Replacements in a helical minibinder against a PilZ domain protein

The site on this target, a PilZ domain-containing protein from Eubacteriales, poses a problem of mixed chemistry. Its strands and loops present hydrophobic side chains and exposed backbone, bordered by charged groups, most of them acidic. A binder has to cover the nonpolar surface while finding partners for the polar groups it takes out of water. Structures and outcomes here are all computed, so any change in binding is a prediction rather than a measurement.

Target sequence: MLEKRKHKRLKMEHALELARLNADGTADGGVVNADILNISRGGVGFLSRKRLEVGSYYDTRISLFSREMIDAVLEIVHVEEQEKGYYYGGEFIGISDSDAVKIDIYQVFHDI

Starting design: MSKEEFRNQMRQFVVLLLRLSDVDPEEFERVGEEFIRRVRNRQAKRYMRRLLQKFLKRMREEEQ

Predicted starting complex, target first:
């Protein structure tokens, strides 16, 4: 059983970049930068002031500690309004095994 | 397969499915499956099959 104090959530400021995938292959809103509140090999929870559509797809890049970068395709599956923007839940629908392992390792070392 | 190539294949597949929004489910499935058959990476194929079925389910629910 993990100790509760070792699993503090850490806000990863500006760690997530999103670019919407469209039928014509272009990004219609440019790159959105967002703060990550939680991450696992299955997905990410993040904060943004931008309105994103549930059911839309994003090409994403995630910055981990020590210059580790993760590339993944993300679907927005959940949204909650906050006082100063939105909390989104995103599901990875395309992440390599090597990047998924990087997330697992990151969580072990950073208690997040 | 490099992670950049993996991401590019997944991106291309998502874009393909979005372009097929106006076709009937049978043609949608056929085109999606043909794309998947040409992909060599087994993990990419797994993600793509899952996504294809998710889209098909949504299309069938919209018909009702």
């Amino acid at each position: 059983m993990l100790e509760k104090r070792k699993h503090k959530r850490l806000k990863m400021e500006h760690a997530l970049e999103l670019a919407r995938l469209n039928a014509d292959g272009t990004a219609d809103g440019g790159v959105v930068n967002a703060d990550i509140l939680n991450i696992s090999r299955g997905g990410v929870g993040f904060l943004s002031r931008k309105r994103l559509e549930v059911g839309s797809y994003y090409d994403t890049r995630i910055s981990l500690f020590s210059r580790e970068m993760i590339d993944a395709v993300l679907e927005i599956v959940h949204v909650e309004e906050q006082e100063k923007g939105y909390y989104y839940g995103g599901e990875f629908i395309g992440i390599s095994d090597s990047d998924a392992v990087k997330i697992d390792i990151y969580q072990v070392f950073h208690d997040i | 397969m490099s992670k950049e190539e993996f991401r590019n294949q997944m991106r291309q597949f998502v874009v393909l499915l979005l372009r097929l929004s106006d076709v009937d489910p049978e043609e949608f499935e056929r085109v999606g499956e043909e794309f998947i058959r040409r992909v060599r990476n087994r993990q990419a194929k797994r993600y793509m099959r899952r996504l294809l079925q998710k889209f098909l389910k949504r299309m069938r629910e919209e018909e009702q």

The 64-residue starting design meets the site with helices 1 and 3. Helix 1 runs from target D71 and D99, across G94 and L21, to the loop at A23. Helix 3 lies along target I93 to D97 and reaches Y57, E75 and E91. Each variant is built on the running best and compared with it, and every replacement is in the binder.

M10->F + Y47->Q ranks better than the starting design and becomes the running best. In helix 1, M10 rests only on target G94, whereas the phenylalanine also reaches V73 and I93. Glycine has no side chain, which plausibly leaves room for a flat ring between these hydrophobic neighbors. In helix 3, Y47 lies over target I93, G94 and I95; the glutamine covers less but hydrogen bonds to the backbone of G94 and I95. Either replacement, or both, could account for the gain.

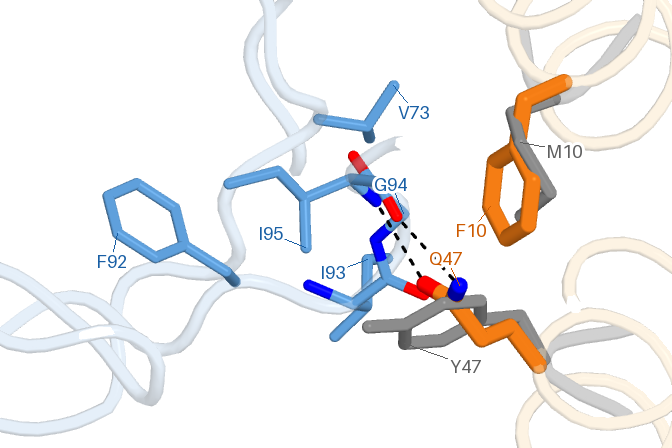
Y47->Q and M10->F beside target V73, I93, G94 and I95, with old side chains in gray, new ones in orange and target residues in blue. Dashes in these pictures mark polar contacts in a single prediction; the text follows the consensus of the predictions, so the two can differ.

With R7->K + Q47->D, predicted affinity is lower, and both replacements are dropped. R7 forms salt bridges with target D59 and D71, while lysine, with its smaller charged group, keeps only the one to D71. Aspartate at 47 loses the backbone hydrogen bonds and only grazes target I93 and I95. It is shorter than glutamine and has no amide to donate to a carbonyl, which may explain part of the loss.

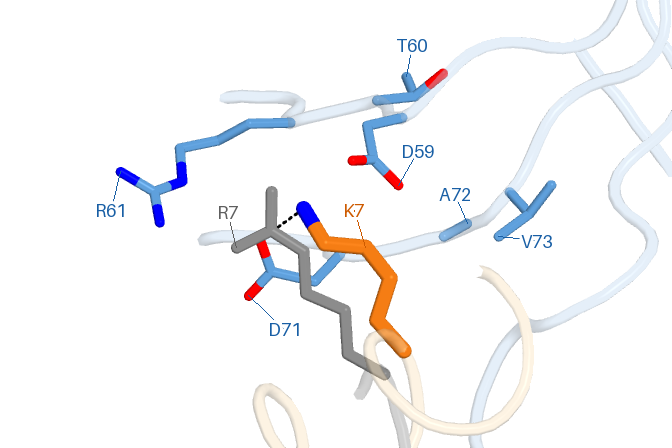
R7->K near target D59, R61, D71 and A72.

K3->S ranks better and is carried forward. Near the start of helix 1, K3 bridges to target D71 and D99 and hydrogen bonds to the M69 backbone, but it also sits near the positive K102. Serine trades all this for a hydrogen bond to D99. Binder R7 shifts too, losing its D59 salt bridge while gaining contact with A72 and a hydrogen bond to the T60 backbone. This lone replacement shows that giving up salt bridges can pay, perhaps because a small neutral residue avoids repulsion and leaves R7 more room.

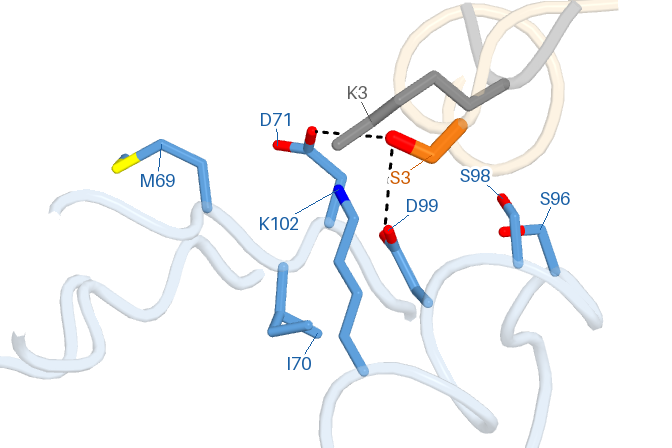
K3->S among target M69, D71, D99 and K102.

R11->Y + Q47->Y + F55->M ranks worse, so the running best stands. Tyrosine at 11 still lies against target L21 and D59 and adds a hydrogen bond to the G25 backbone, but it cannot form arginine's salt bridge with D59. Restoring Y47 recovers contact with target I93 and G94 and keeps a bond to the I95 backbone. Methionine at 55 only brushes target Y57, which F55 lies against. Binder R7 also swings from D71 and T60 toward D59, so the loss has several possible sources.

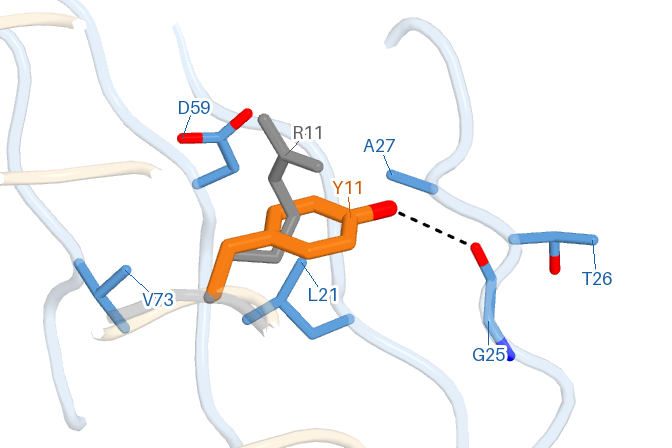
R11->Y beside target L21, G25 and D59.

Predicted affinity falls with F10->N + R11->K, and the pair is set aside. Asparagine still touches target V73 but leaves I93 and G94, putting a small polar group where a ring covered nonpolar surface. Lysine at 11 preserves the L21 contact and the D59 salt bridge, though it no longer lies against D59. The lost hydrophobic cover is a likely cause, but binder R7 again lets go of target D71 and T60.

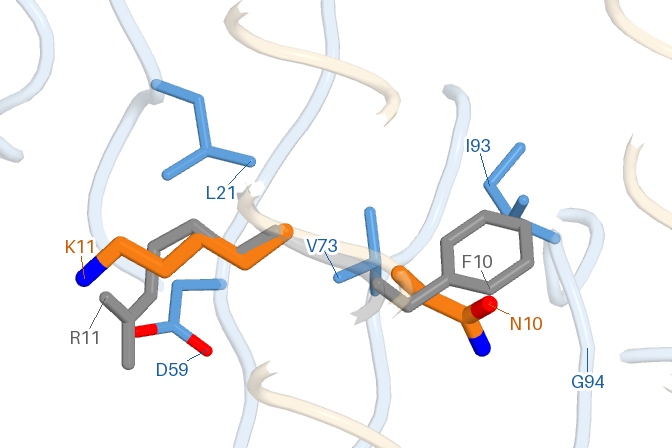
R11->K and F10->N with target L21, D59, V73, I93 and G94.

E4->R + F55->M ranks better, and both replacements join the running best. Binder E4 has a salt bridge with target R61, and arginine puts a like charge there instead. M55 has only marginal contact with target Y57, less than the phenylalanine had. Binder Q47 regains contact with target G94, but the contacts do not really explain the improvement. A more positive binder may suit this acidic site overall, although the variant does not isolate that effect.

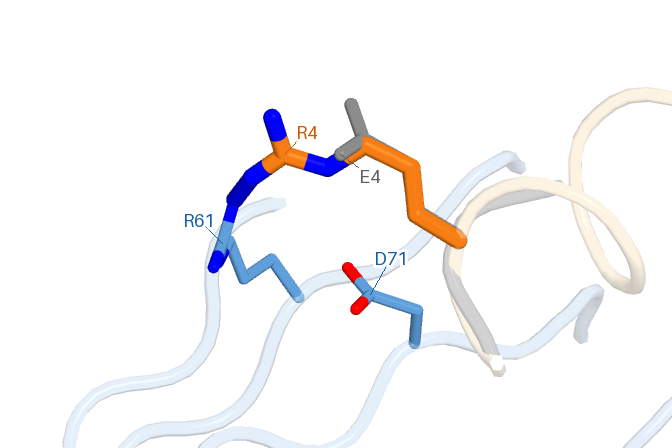
E4->R near target R61 and D71.

The variant R4->P + R19->A + R50->F ranks worse and is not kept. Proline removes the like charge near target R61 and touches D71. Farther along helix 1, R19 rests against target A23 and hydrogen bonds to its backbone, while alanine is too short to do more than skim it. Position 50 makes no lasting contact with the target in either form. The lost loop bond is a plausible cause, as is the removal of so much positive charge.

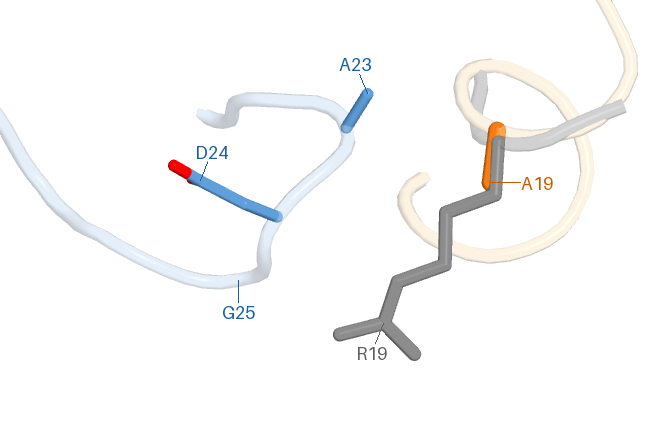
R19->A at the target loop of A23, D24 and G25.

For R11->N + R19->W, predicted affinity is far lower, leaving the running best unchanged. Asparagine stays against target L21 and D59 but offers D59 a neutral hydrogen bond in place of a salt bridge. Tryptophan, for all its size, hardly meets target A23 and loses the backbone bond. Binder R7 also loses its bond to the T60 backbone. Both arginines seem to supply polar interactions that these side chains cannot match, though their shares cannot be separated.

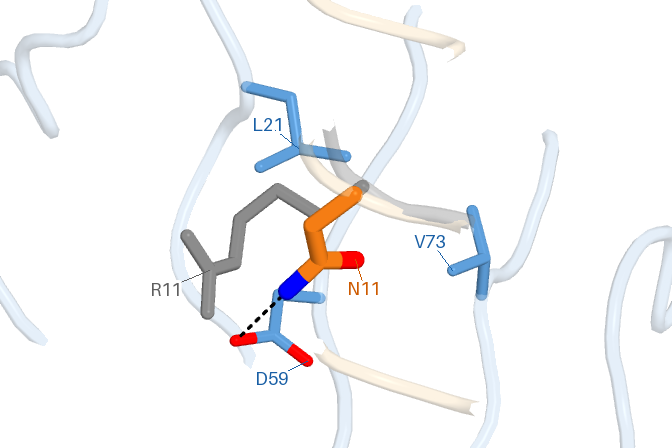
R11->N with target L21, D59 and V73.

R11->F + L18->M + Q47->M ranks far worse and is discarded. The complex has no reliable predicted arrangement, so the new contacts cannot be read. In the running best, R11 pairs with target D59, L18 nestles among L21, N22, A23 and Y57, and Q47 bonds to the G94 and I95 backbone. The replacements remove polar partners from both helices at once, which may be more than the interface tolerates.

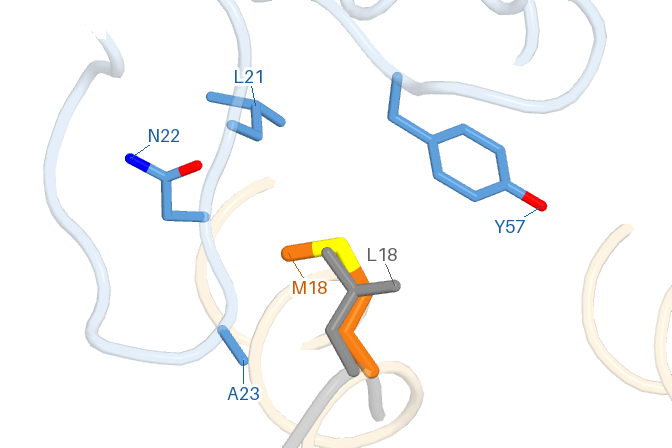
L18->M near target L21, N22, A23 and Y57.

Predicted affinity also drops far with R11->L + V14->S + V15->L, and none of these is retained. The binder's placement is again too uncertain to interpret. Leucine at 11 has no charge to offer target D59, and serine puts a hydroxyl where V14 covers L21 and Y57. V15 only skirts the target loop at N22, A23 and G25. Losing a salt bridge together with the hydrophobic contact beside it is a reasonable explanation.

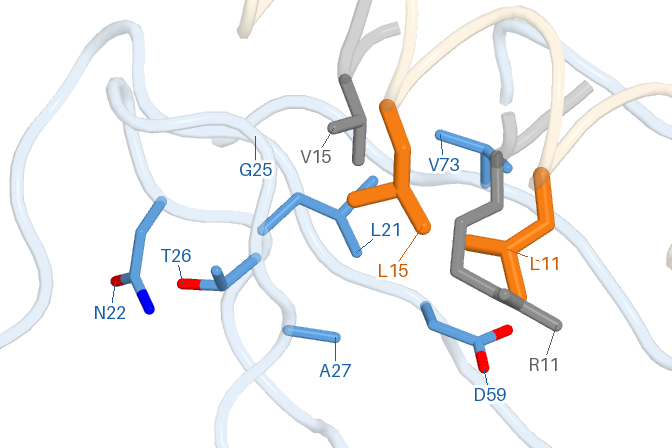
R11->L and V15->L near target L21, N22, G25 and D59.

F10->W + R19->M ranks far worse, and the running best stays. Tryptophan keeps target I93 and G94 but loses V73, so the larger ring reaches less of the patch. Methionine touches target A23 without bonding to its backbone. Binder R7, Q43 and Q47 also lose contacts, with target T60, D97 and G94 respectively. This suggests that the bulkier ring unsettles its neighbors, although the replacement at 19 could matter as much.

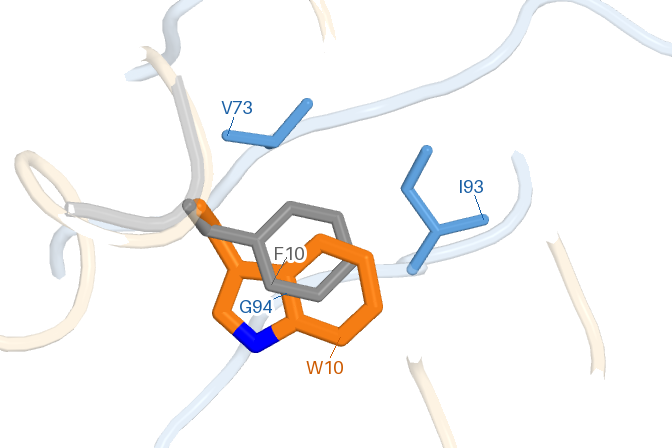
F10->W over target V73, I93 and G94.

V15->I leaves predicted affinity about the same, and valine is retained. Isoleucine turns a glancing approach to the target loop into contact with G25, while binder R7 no longer lies against D59. Position 15 appears to sit at the rim, where an extra methylene fits but earns little.

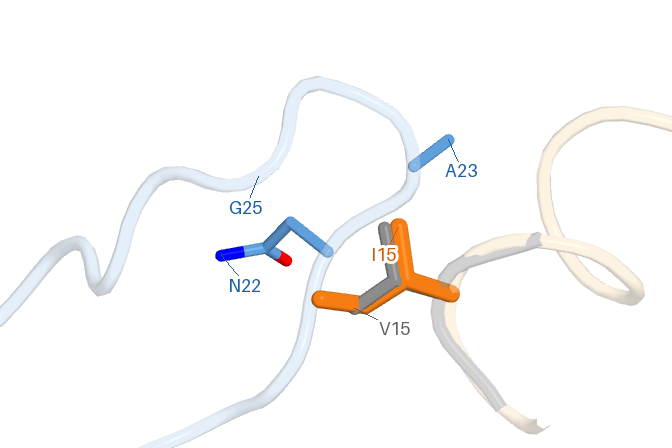
V15->I beside target N22, A23 and G25.

With F6->V + R11->K + L18->W, the design ranks far worse, and all three are dropped. No dependable binding geometry emerges, so only the old contacts offer clues. F6 spreads over target G94, I95 and S96, a stretch that valine is probably too small to cover. Tryptophan may crowd the space that L18 fills between target Y57 and the A23 loop. Lysine keeps the charge at 11, which is evidently not enough to hold this combination in place.

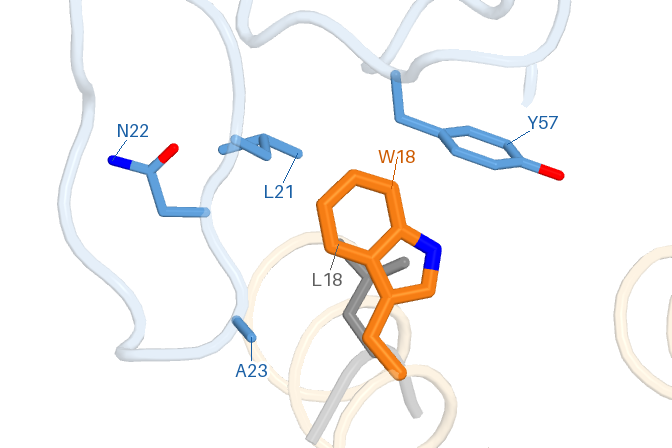
L18->W near target L21, N22, A23 and Y57.

Predicted affinity is higher with A44->L + M55->S + E62->A, which becomes the running best. All three lie in helix 3. Positions 44 and 62 have no persistent target contact before or after, and serine, like methionine, only grazes target Y57. Binder Q47 loses its contact with G94. The contacts do not account for the gain; effects on the binder's own fold or the removal of a negative charge are possibilities.

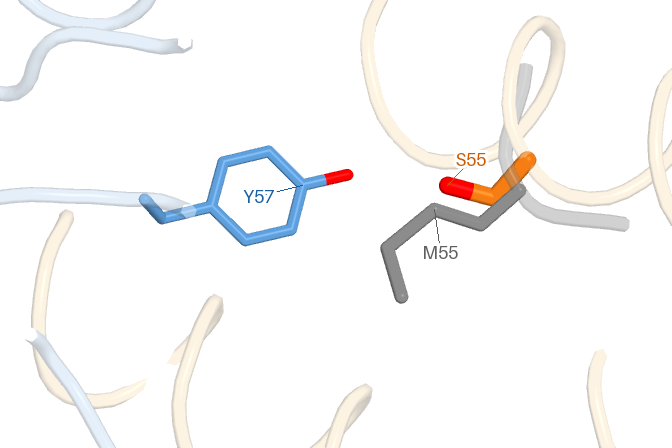
M55->S next to target Y57.

R19->I + Q47->E ranks far worse and is not adopted. Isoleucine touches target A23 but cannot hydrogen bond to its backbone. Glutamate has nearly the shape of glutamine, yet it loses the bond to the target I95 backbone and only brushes I93. As with aspartate earlier, the likely problem at 47 is an acid where a hydrogen bond donor fits. Both helices lose a backbone bond together, so neither replacement can take the blame alone.

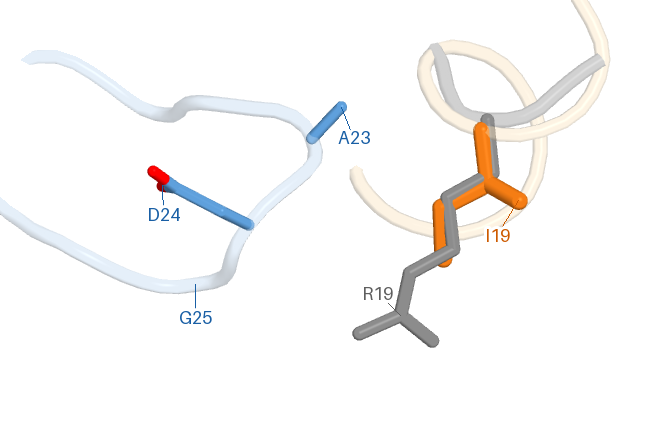
R19->I at target A23, D24 and G25.

K54->E + R58->E lowers predicted affinity, and the basic residues stay. Toward the end of helix 3, K54 forms salt bridges with target E75 and E91, and R58 with E75. Neither glutamate keeps a stable contact with the target. Acid now faces acid, so lost attraction and added repulsion are the natural reading.

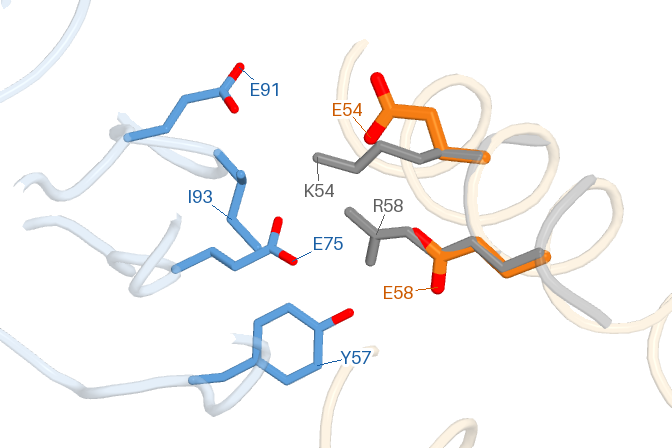
K54->E and R58->E facing target Y57, E75 and E91.

The best design overall is the one produced by A44->L + M55->S + E62->A. It ranks far better than the start and has a confidently predicted interface. Relative to the starting design, it carries K3->S + E4->R + M10->F + A44->L + Y47->Q + F55->S + E62->A.

Final design: MSSREFRNQFRQFVVLLLRLSDVDPEEFERVGEEFIRRVRNRQLKRQMRRLLQKSLKRMREAEQ

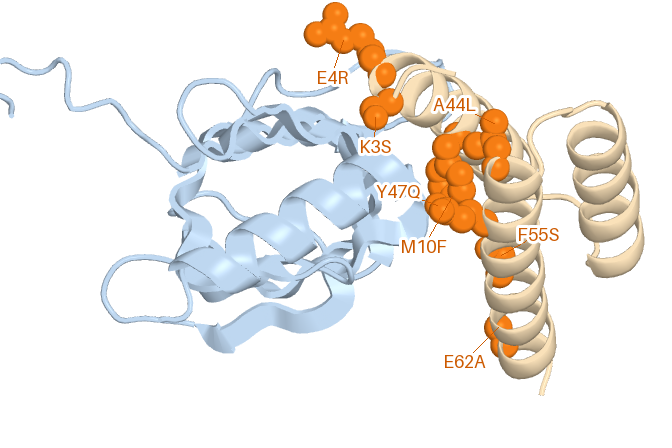
The whole final complex, with the target in pale blue, the binder in pale orange and side chains that differ from the start as orange spheres.

The predictions favor a hydrophobic center of closely fitted side chains. Binder F6 and F10 cover the surface around target G94, with F10 reaching V73 and I93, while V14, L18 and L51 cover L21, Y57 and I93. Variants that shrink 6, 10 or 14, or put tryptophan at 10 or 18, all rank worse. Position 15 accepts valine or isoleucine, and 55 can do without a ring.

Around that center, the predictions favor positive charges and hydrogen bond donors: R7 at target D71 and the T60 backbone, R11 at D59, R19 at the A23 backbone, Q47 at the I95 backbone, and K54 and R58 at the E75 and E91 patch. Q43 bonds to target D97 but is never varied. Position 3 does better with serine than lysine. The predictions argue against acids at 47, 54 and 58, and against giving up the arginines at 11 and 19, since every variant that replaces either one ranks worse. Only K3->S and V15->I are tested alone, so the other preferences are inferred from combinations.